# Side-chain swaps in an antibody Fv against V-type ATP synthase subunit F

The binder covered a mostly helical surface, with an adjoining loop, on V-type ATP synthase subunit F from a Thermoprotei archaeon. All structures and changes in binding came from computation, not experiment.

Target sequence: MTIVAIGSDISIESLKILGARVLLVKDIENKDELAQIYSTILDSRAVIIEEELYKVVSNDLENILSTMSRPPLLIVVPNFKKPETDRLKELHERISLAIGVKLKWSK

Starting Fv: VH: EVQLQESGPGLVQPSQSLSITCTVSGFSDTSSASHWVRQSPGKGLEWLGVIFSLGFPIYNAAFISRLSISKDNSKSQVFFKMNSLQTNDTAIYFCVRQEFPGTPGSYWGQGTLVTVSA VL: DVLMTQTPLSLPVSLGDQASISCRSSQTLLNYKGENILEWYLQKPGQSPKLLIYKASNRASGVPDRFSGSGSGTDFTLKISRVEAADLGVYYCFQLVFFPRTFGGGTKLEIK

The two are predicted to dock like this:
């Protein structure tokens, strides 16, 4: 099972420790990068996405995913831009629990 | 009132490209999706693709090699381009605005007839 | 691609009759929330299709209550309790669960 992590800062690479494939987004306003975000989400079973990126794409993404019978599991996480030891540890623990428990699709 | 108006060439020769512009009036394009659908006697209604508000398109795989959908939100216009037309591409082409799937906000243009003839 | 099969292809009626149109999909049209993402459209001669029913059973605004949609999963029905002249035309079902989105082949409602 491939998990994809999508973030705007290099610190998102730390999620490779959990076995995630990482997509680093440099410019959310670039249409080619937006297309890559959407296609990556649609081709994945589980996606971890930074909150600031999710806010940009959420309306269109909801339009697409609301119709699907088996949409990808989305986990929206904060603050990849400057990891702190405690905060990074907390994020890894929450993500590990979510992946291990297989969170239900929420609203 | 929401209205959609397609404008296209009418007559096209085989192997040429088709360009259609859909202009929307009476509606803000902040969260809507724009679909393209065509209607022909041999195939009925065919969904060709959609473009979402930020400009991400999804195409019908049967057409993906020759179809391009783009938009200009500042002008409330959606652009449809299809290359390498053949006679079986003769159809009425519709633009369709949908606010959200499974809601009553589906609006169709009047359609534009495109005839592909040598 | 999800195949949408409508029956009958042509439905001759007298005004005032009840009409029933069937639509079957090759895959379930339930989304992850358990909703049937199926629509019914009417196309009158010389006009664009107009939405009648969304989510299998909800009437669009301005649609008379003599139109009713029912069914779930793969089998859906549109009923018209008393056909009027304004109801004549071609009816289409349309699924929005899978890409590509697909239409049924149409059912022509016409006078005997």
């Amino acid at each position: 099972m491939t998990i994809v992590a999508i973030g705007s800062d290099i610190s998102i690479e730390s999620l490779k420790i959990l076995g995630a494939r990482v997509l680093l987004v440099k410019d959310i306003e670039n249409k080619d990068e937006l297309a890559q975000i959407y296609s990556t989400i649609l081709d994945s079973r589980a996606v971890i996405i930074e909150e600031e990126l999710y806010k940009v794409v959420s309306n269109d993404l909801e339009n697409i995913l609301s119709t699907m019978s088996r949409p990808p599991l989305l986990i929206v996480v904060p603050n990849f831009k400057k990891p702190e030891t405690d905060r990074l540890k907390e994020l890894h623990e929450r993500i590990s629990l979510a992946i291990g428990v297989k969170l239900k699709w929420s609203k | 009132e929401v209205q959609l108006q397609e404008s296209g060439p009418g007559l096209v020769q085989p192997s040429q490209s088709l360009s259609i512009t859909c202009t929307v009036s009476g509606f803000s394009d902040t969260s809507s999706a724009s679909h393209w659908v065509r209607q022909s006697p041999g195939k009925g209604l065919e969904w060709l693709g959609v473009i979402f508000s930020l400009g991400f398109p999804i195409y019908n795989a049967a057409f993906i090699s020759r179809l391009s959908i783009s938009k200009d939100n500042s002008k409330s216009q959606v652009f449809f381009k299809m290359n390498s037309l053949q006679t079986n591409d003769t159809a009425i082409y519709f633009c369709v605005r949908q606010e959200f799937p499974g809601t009553p906000g589906s609006y169709w243009g009047q359609g534009t007839l495109v005839t592909v003839s040598a | 691609d999800v195949l949408m099969t409508q029956t009958p292809l042509s439905l001759p009626v007298s005004l005032g009759d009840q009409a029933s149109i069937s639509c079957r999909s090759s895959q379930t049209l339930l989304n992850y929330k358990g909703e049937n993402i199926l629509e019914w459209y009417l196309q009158k001669p010389g006009q664009s299709p107009k939405l009648l029913i969304y989510k299998a059973s909800n009437r669009a605004s301005g649609v008379p209550d003599r139109f009713s949609g029912s069914g779930s999963g793969t089998d859906f029905t549109l009923k018209i309790s008393r056909v009027e002249a304004a109801d004549l035309g071609v009816y289409y079902c349309f699924q929005l669960v899978f890409f590509p989105r697909t239409f049924g082949g149409g059912t022509k409602l016409e006078i005997k």

Numbering runs sequentially along each chain. Binder residues are labelled VH or VL, and unlabelled residues are the target's. Each variant was compared with the parent, the best design up to that point.

## VH Leu54→Phe and VL Leu96→Ile

VH Leu54 (CDR-H2) lay against Val56 and Asp60, hydrogen-bonding to the latter through its backbone. The backbone of VL Leu96 (CDR-L3) bonded to Thr67. The swaps were predicted to diminish binding sharply, and the variant could not be placed reliably. A rigid ring or a β-branched side chain may have disturbed these backbone bonds.

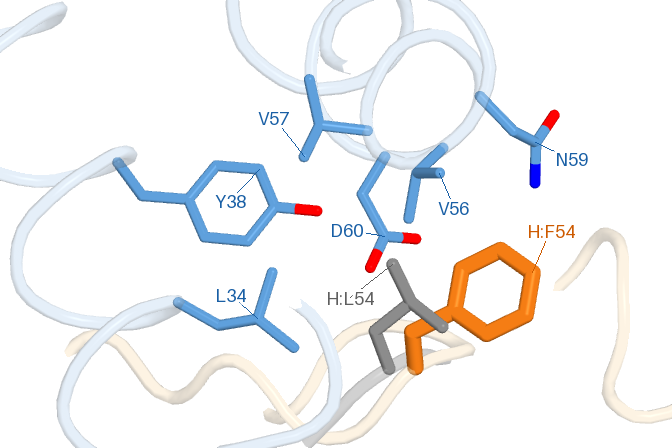
VH Leu54→Phe near Val56 and Asp60, with the old side chain gray, the new one orange and target residues blue. Throughout, dashed lines are the polar contacts of just the one model drawn; only those that persist from model to model count as bonds in the text.

## VL Tyr32→Arg and VL Phe99→Leu

VL Tyr32 (CDR-L1) rested on Ser66 and Pro71 and shared a backbone-to-backbone hydrogen bond with Met68, while VL Phe99 (CDR-L3) grazed Ile64. This variant was expected to be a much weaker binder. Its position on the target was uncertain, leaving the cause unresolved.

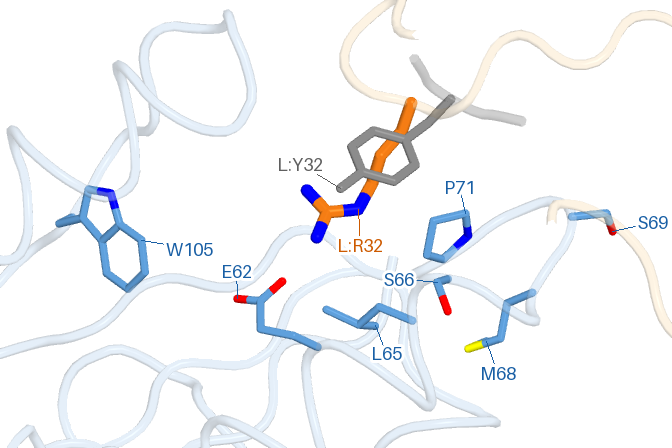
VL Tyr32→Arg beside Ser66, Met68 and Pro71.

## VH Pro101→Leu and VL Phe98→Leu

VH Pro101 (CDR-H3) sat against Asn63 and Thr67, whereas VL Phe98 (CDR-L3) had no consistent contact. Predicted binding fell steeply. VH Leu101 only brushed Asn63, VL Leu98 brushed Ser69, and neighbours lost their packing with Glu62 and Thr67. Proline's ring may have held CDR-H3 in a shape that fitted the helix.

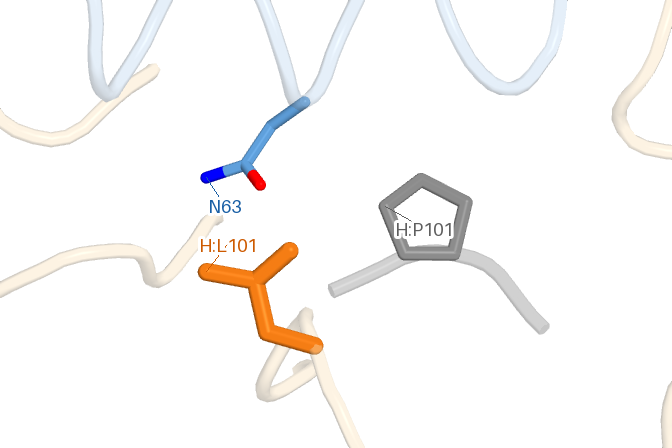
VH Pro101→Leu near Asn63, with the old binder laid onto the new pose.

## VH Ser53→Leu and VL Leu30→Phe

VH Ser53 (CDR-H2) bonded to Asp60 through both backbone and side chain, and VL Leu30 (CDR-L1) skimmed Ser69. Predicted binding was essentially unchanged, so the parent stayed. VH Leu53 kept the backbone bond, VL Phe30 remained peripheral, and VH Leu54 gained contact with Val57. The serine hydroxyl appeared dispensable, or its loss was offset.

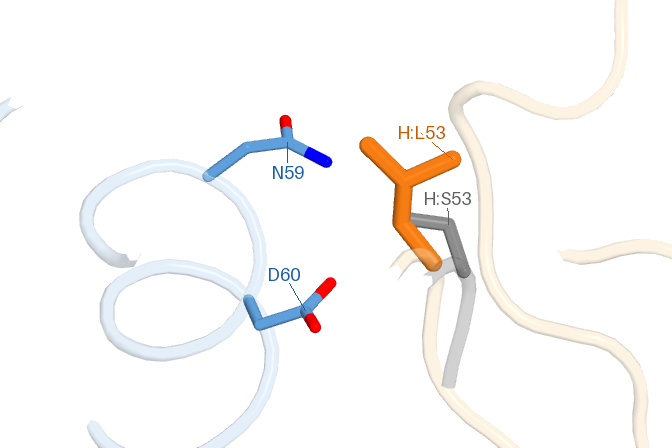
VH Ser53→Leu beside Asn59 and Asp60.

## VH Ala33→Val and VL Leu96→Pro

VH Ala33 (CDR-H1) lightly touched Asn63, and VL Leu96 made its backbone bond to Thr67. A far weaker binder was expected, and no dependable pose emerged. Proline restricts the backbone and could have distorted CDR-L3, although crowding by valine was also possible.

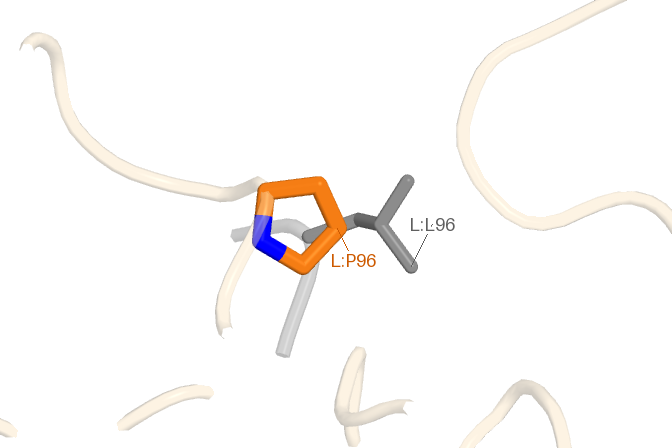
VL Leu96→Pro, with no target residue close enough to be drawn.

## VH Phe56→Asn and VL Asn31→Leu

VH Phe56 (CDR-H2) covered Ala35, Tyr38, Leu42 and Ile64. VL Asn31 (CDR-L1) hydrogen-bonded to the Ser66 backbone and leaned on Thr67. Together the swaps were predicted to diminish binding greatly, with no trustworthy placement. Either mismatch could explain this: a small polar group faced a hydrophobic patch, and leucine's side chain could not hydrogen-bond.

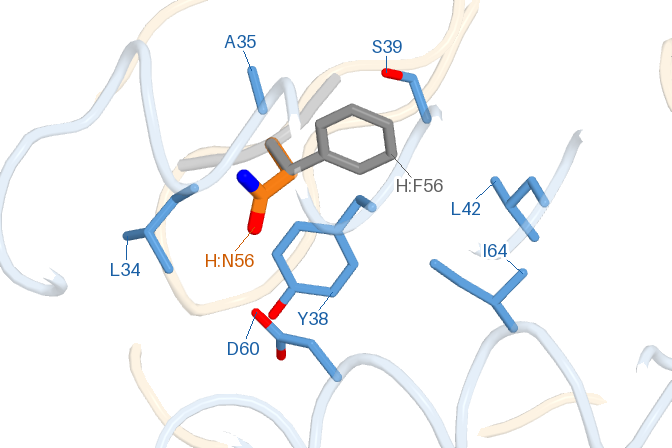
VH Phe56→Asn near Ala35, Tyr38, Leu42 and Ile64, with the variant laid onto the earlier design's pose.

## VH Phe56→Tyr and VH Pro101→Lys

VH Phe56 occupied the hydrophobic patch, and VH Pro101 met Asn63 and Thr67. The variant was expected to be a weaker binder. VH Tyr56 retained the patch except Ile64, but VH Lys101 made no lasting contact. Other residues lost packing with Glu62, Asn63 and Thr67, though VH Thr30 gained a backbone bond to Asn59. Losing the proline seemed the likelier cause.

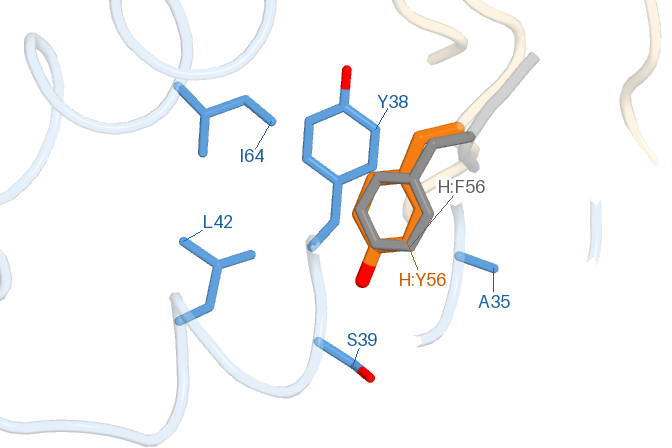
VH Phe56→Tyr among Ala35, Tyr38, Leu42 and Ile64.

## VH Phe100→Ile and VL Tyr32→Phe

VH Phe100 (CDR-H3) lay across Glu62 and Asn63, and VL Tyr32 contacted Ser66, Met68 and Pro71. The pair made little difference to predicted binding and was not kept. VH Ile100 only grazed the helix, while VL Phe32 preserved all the tyrosine's contacts. Neither the VH ring nor the VL hydroxyl appeared essential.

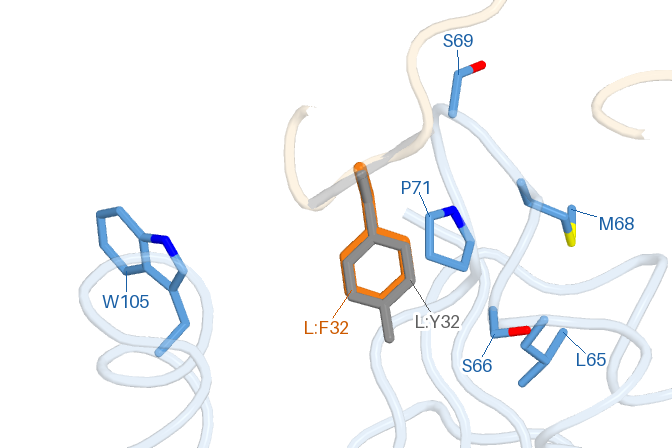
VL Tyr32→Phe beside Ser66, Met68 and Pro71.

## VH Ser53→Gly and VH Leu54→Phe

Both original residues hydrogen-bonded to Asp60, and VH Leu54 also touched Val56. The result was expected to be a much weaker binder and could not be positioned with confidence. This second loss involving VH Phe54 suggested that a ring fitted poorly there, though glycine may also have loosened CDR-H2.

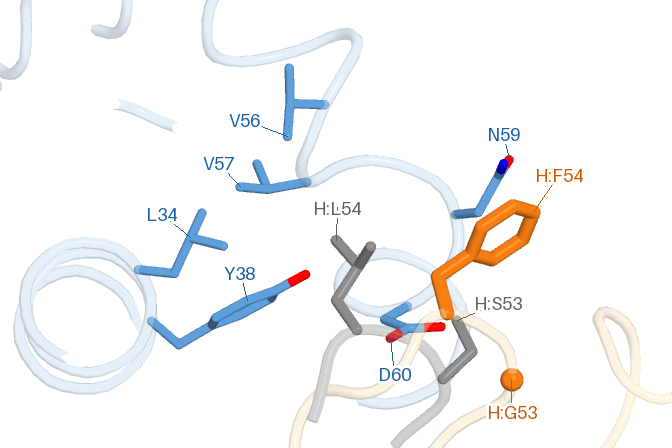
VH Ser53→Gly and VH Leu54→Phe near Val56, Asn59 and Asp60.

## VH Phe52→Tyr and VH Phe56→Tyr

VH Phe52 (CDR-H2) rested against Asp60, Asn63 and Ile64, next to VH Phe56 on the hydrophobic patch. These swaps were predicted to boost binding, and the variant became the parent. VH Tyr52 kept the same partners, and VH Tyr56 kept all but Ile64. Hydroxyls may suit the patch's polar rim, but no new hydrogen bond appeared, and the contacts did not explain the gain.

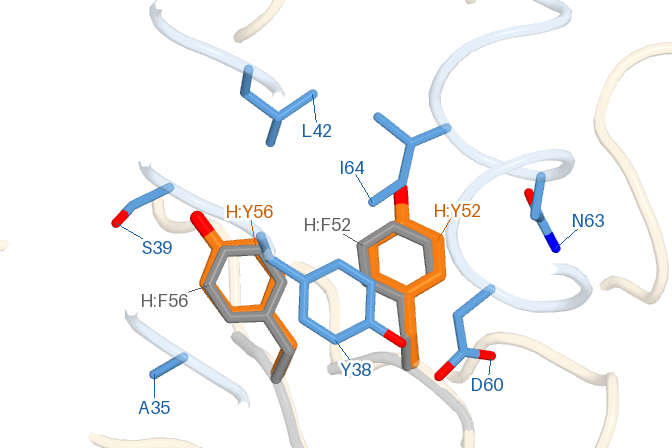
VH Phe52→Tyr and VH Phe56→Tyr near Tyr38, Leu42, Asp60, Asn63 and Ile64.

## VL Val97→Ser and VL Arg101→Tyr

In CDR-L3, VL Val97 skimmed Thr67, Met68 and Ser69. VL Arg101, initially hydrogen-bonded to Thr67, only brushed it in this parent. A large drop in binding was predicted, and the pose became unreliable. Such light contacts hardly accounted for this, so either residue may have supported the loop's shape.

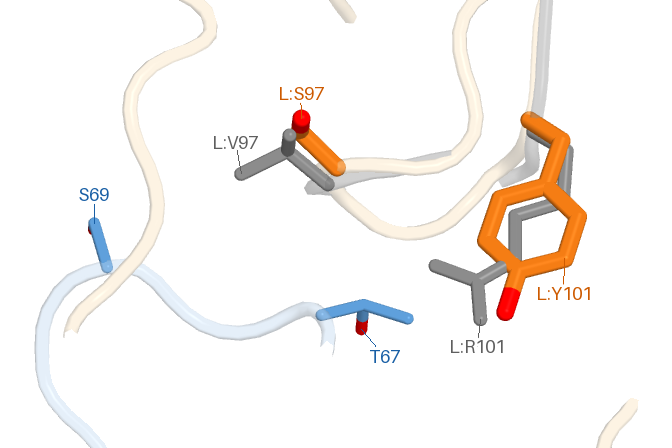
VL Val97→Ser and VL Arg101→Tyr near Thr67 and Ser69, with the variant laid onto the earlier design's pose.

## VH Leu54→Met and VL Tyr32→Gly

VH Leu54 lay on Val56 and Asp60, and VL Tyr32 on Ser66 and Pro71. The variant was expected to be a stronger binder and replaced the parent. VH Met54 shifted its packing to Leu34, VL Gly32 gave up the ring's contacts, and both kept their backbone bonds, to Asp60 and Met68 respectively. VL Val97 settled against Ser69, while VH Tyr56 lost Leu42 and VH Glu99 lost a backbone bond to Asn63. Methionine's flexible reach or glycine's freedom may have helped, but the two were not separated.

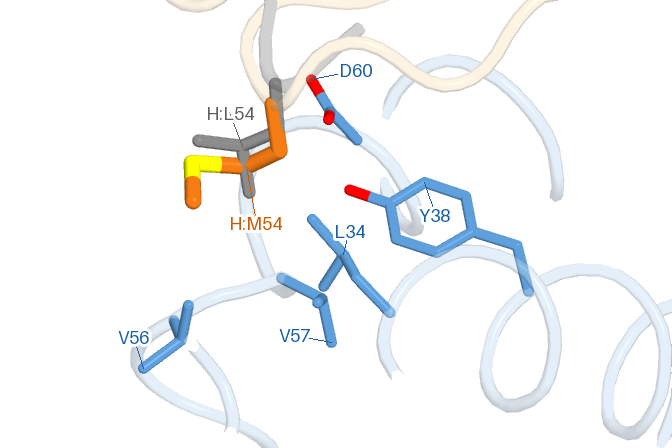
VH Leu54→Met near Leu34, Val56 and Asp60.

## VH Ser31→Ile and VL Gly32→Arg

VH Ser31 (CDR-H1) touched Asn59, and VL Gly32 bonded to the Met68 backbone. The swaps were predicted to diminish binding substantially. VH Ile31 lost steady contact with the target, although VL Arg32 kept the bond and reached Pro71, and VH Tyr56 regained Leu42. A branched hydrophobic residue may have been ill suited to the polar Asn59.

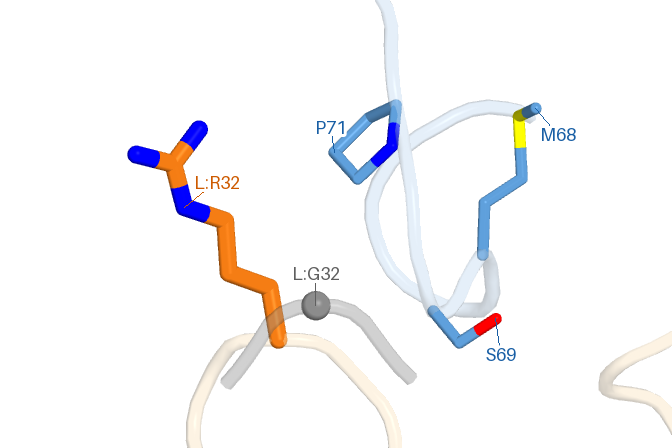
VL Gly32→Arg beside Met68, Ser69 and Pro71.

## VH Glu99→Arg and VL Gly32→Arg

VH Glu99 (CDR-H3) made marginal contact with Asn63, and VL Gly32 held its bond to Met68. A weaker binder was expected. VH Arg99 formed a backbone bond to Asn63, VL Arg32 again reached Pro71, and CDR-H2 recovered packing with Asp60 and Leu42, but VL Val97 lost Ser69. All three variants containing VL Arg32 had fared worse, hinting that a long, charged side chain was unfavorable there, though it was never tested alone.

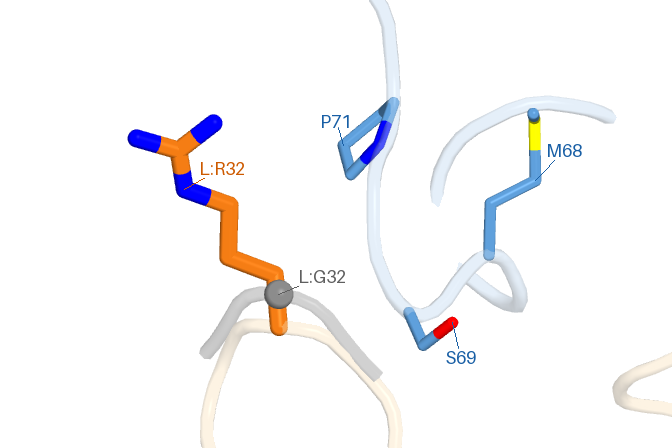
VL Gly32→Arg near Met68, Ser69 and Pro71.

## VL Leu30→Phe and VL Leu96→Phe

VL Leu30 grazed Ser69, and VL Leu96 bonded to Thr67 through its backbone. Predicted binding held level, and the parent was retained. VL Phe30 stayed peripheral, while VL Phe96 kept the bond and added packing against Thr67. The site evidently had room for a ring, with no clear benefit.

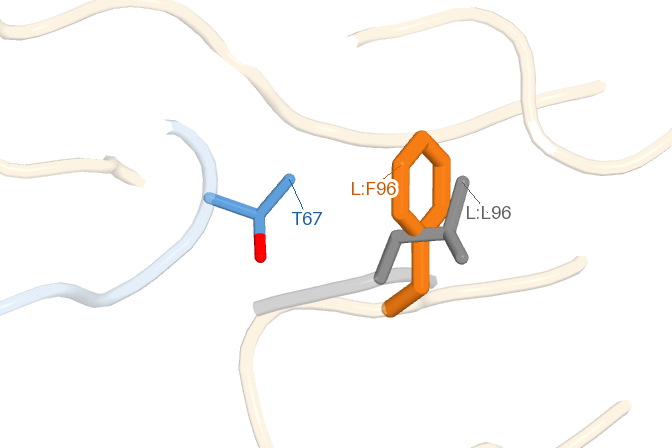
VL Leu96→Phe beside Thr67.

## VH Pro101→Leu and VL Phe98→Arg

VH Pro101 rested on Asn63, and VL Phe98 skimmed Ser69. This combination was expected to be a far weaker binder. VL Arg98 hydrogen-bonded to Ser69 and CDR-H2 regained packing with Asp60 and Leu42, but VH Leu101 disengaged and VH Tyr52 lost Asn63. As in both earlier proline replacements, packing around Asn63 eroded, consistent with a structural role for the proline.

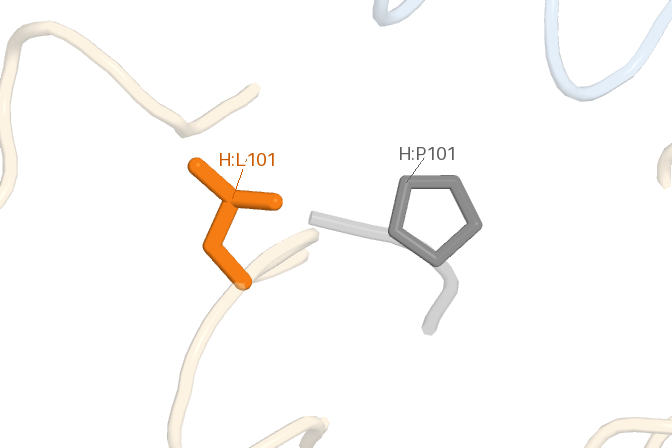
VH Pro101→Leu, with the old binder laid onto the new pose and no target residue close enough to be drawn.

## VH Ser31→Asn and VL Leu30→Gly

VH Ser31 lay against Asn59, and VL Leu30 brushed Ser69. No appreciable change in binding was predicted, and neither swap was adopted. VH Asn31 hydrogen-bonded to Asn59, consistent with a preference for polar residues there. VL Gly30 still grazed Ser69, suggesting that side-chain size mattered little at this edge.

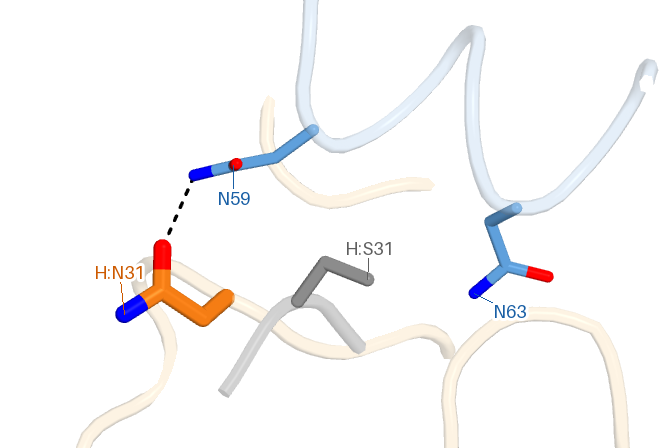
VH Ser31→Asn near Asn59 and Asn63.

## VH Ala33→Gly and VL Phe98→Trp

VH Ala33 and VL Phe98 lightly touched Asn63 and Ser69, respectively. The pair was predicted to diminish binding. VH Gly33 stayed near Asn63, VL Trp98 pressed against Ser69, and VH Tyr56 regained Leu42. These contacts did not explain the decline, which might have reflected a looser CDR-H1 or a crowded CDR-L3.

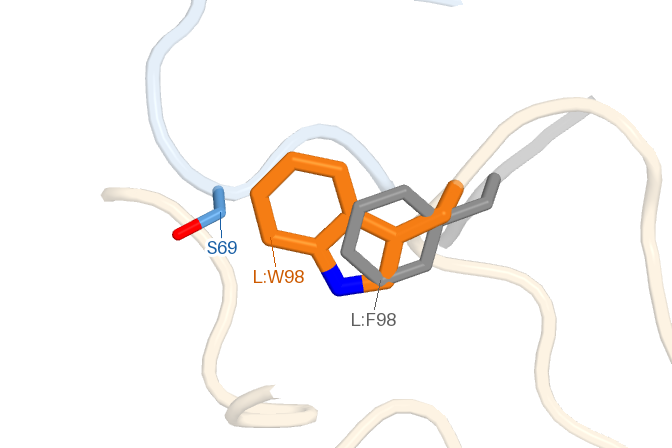
VL Phe98→Trp beside Ser69.

## The final design and what the predictions favor

The best design carried VH Phe52→Tyr, VH Leu54→Met, VH Phe56→Tyr and VL Tyr32→Gly. It was expected to be a much stronger binder than the starting Fv, and its interface was modelled with confidence.

Final Fv: VH: EVQLQESGPGLVQPSQSLSITCTVSGFSDTSSASHWVRQSPGKGLEWLGVIYSMGYPIYNAAFISRLSISKDNSKSQVFFKMNSLQTNDTAIYFCVRQEFPGTPGSYWGQGTLVTVSA VL: DVLMTQTPLSLPVSLGDQASISCRSSQTLLNGKGENILEWYLQKPGQSPKLLIYKASNRASGVPDRFSGSGSGTDFTLKISRVEAADLGVYYCFQLVFFPRTFGGGTKLEIK

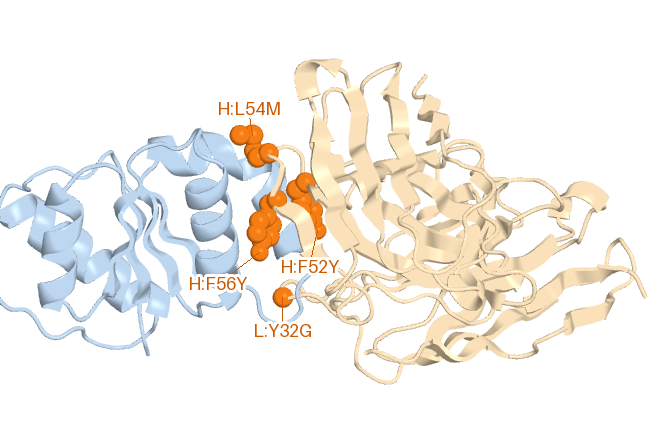
The final complex, with the target pale blue, the binder pale orange and side chains that differ from the start as orange spheres.

On the VH side, the predictions favored tyrosines at positions 52 and 56, the first against Asp60, Asn63 and Ile64 and the second against Ala35 and Tyr38. Flexible, hydrophobic VH Met54 reached Leu34, and the backbones of VH 53 and 54 held Asp60. A small polar residue at VH 31 suited Asn59, and VH Pro101 appeared to maintain the fit at Asn63.

On the VL side, the favored design relied on hydrogen bonds involving backbone atoms: VL Asn31 to Ser66, VL Gly32 to Met68 and VL Leu96 to Thr67. VL 32 needed no large side chain, and VL Ile37 and VL Val97 supplied packing against Thr67 and Ser69.

The predictions most consistently disfavored replacing VH Pro101 or introducing VH Phe54 or VL Arg32. VH Ile31, VH Asn56, VL Leu31, VL Ile96 and VL Pro96 also accompanied large predicted losses, as did the joint replacement of VL Val97 and VL Arg101. Swaps at VH Ala33 or VL Phe98 appeared only in poorer variants. Because all swaps came in pairs, these assignments remained inferences, and added contacts alone did not reliably boost predicted binding.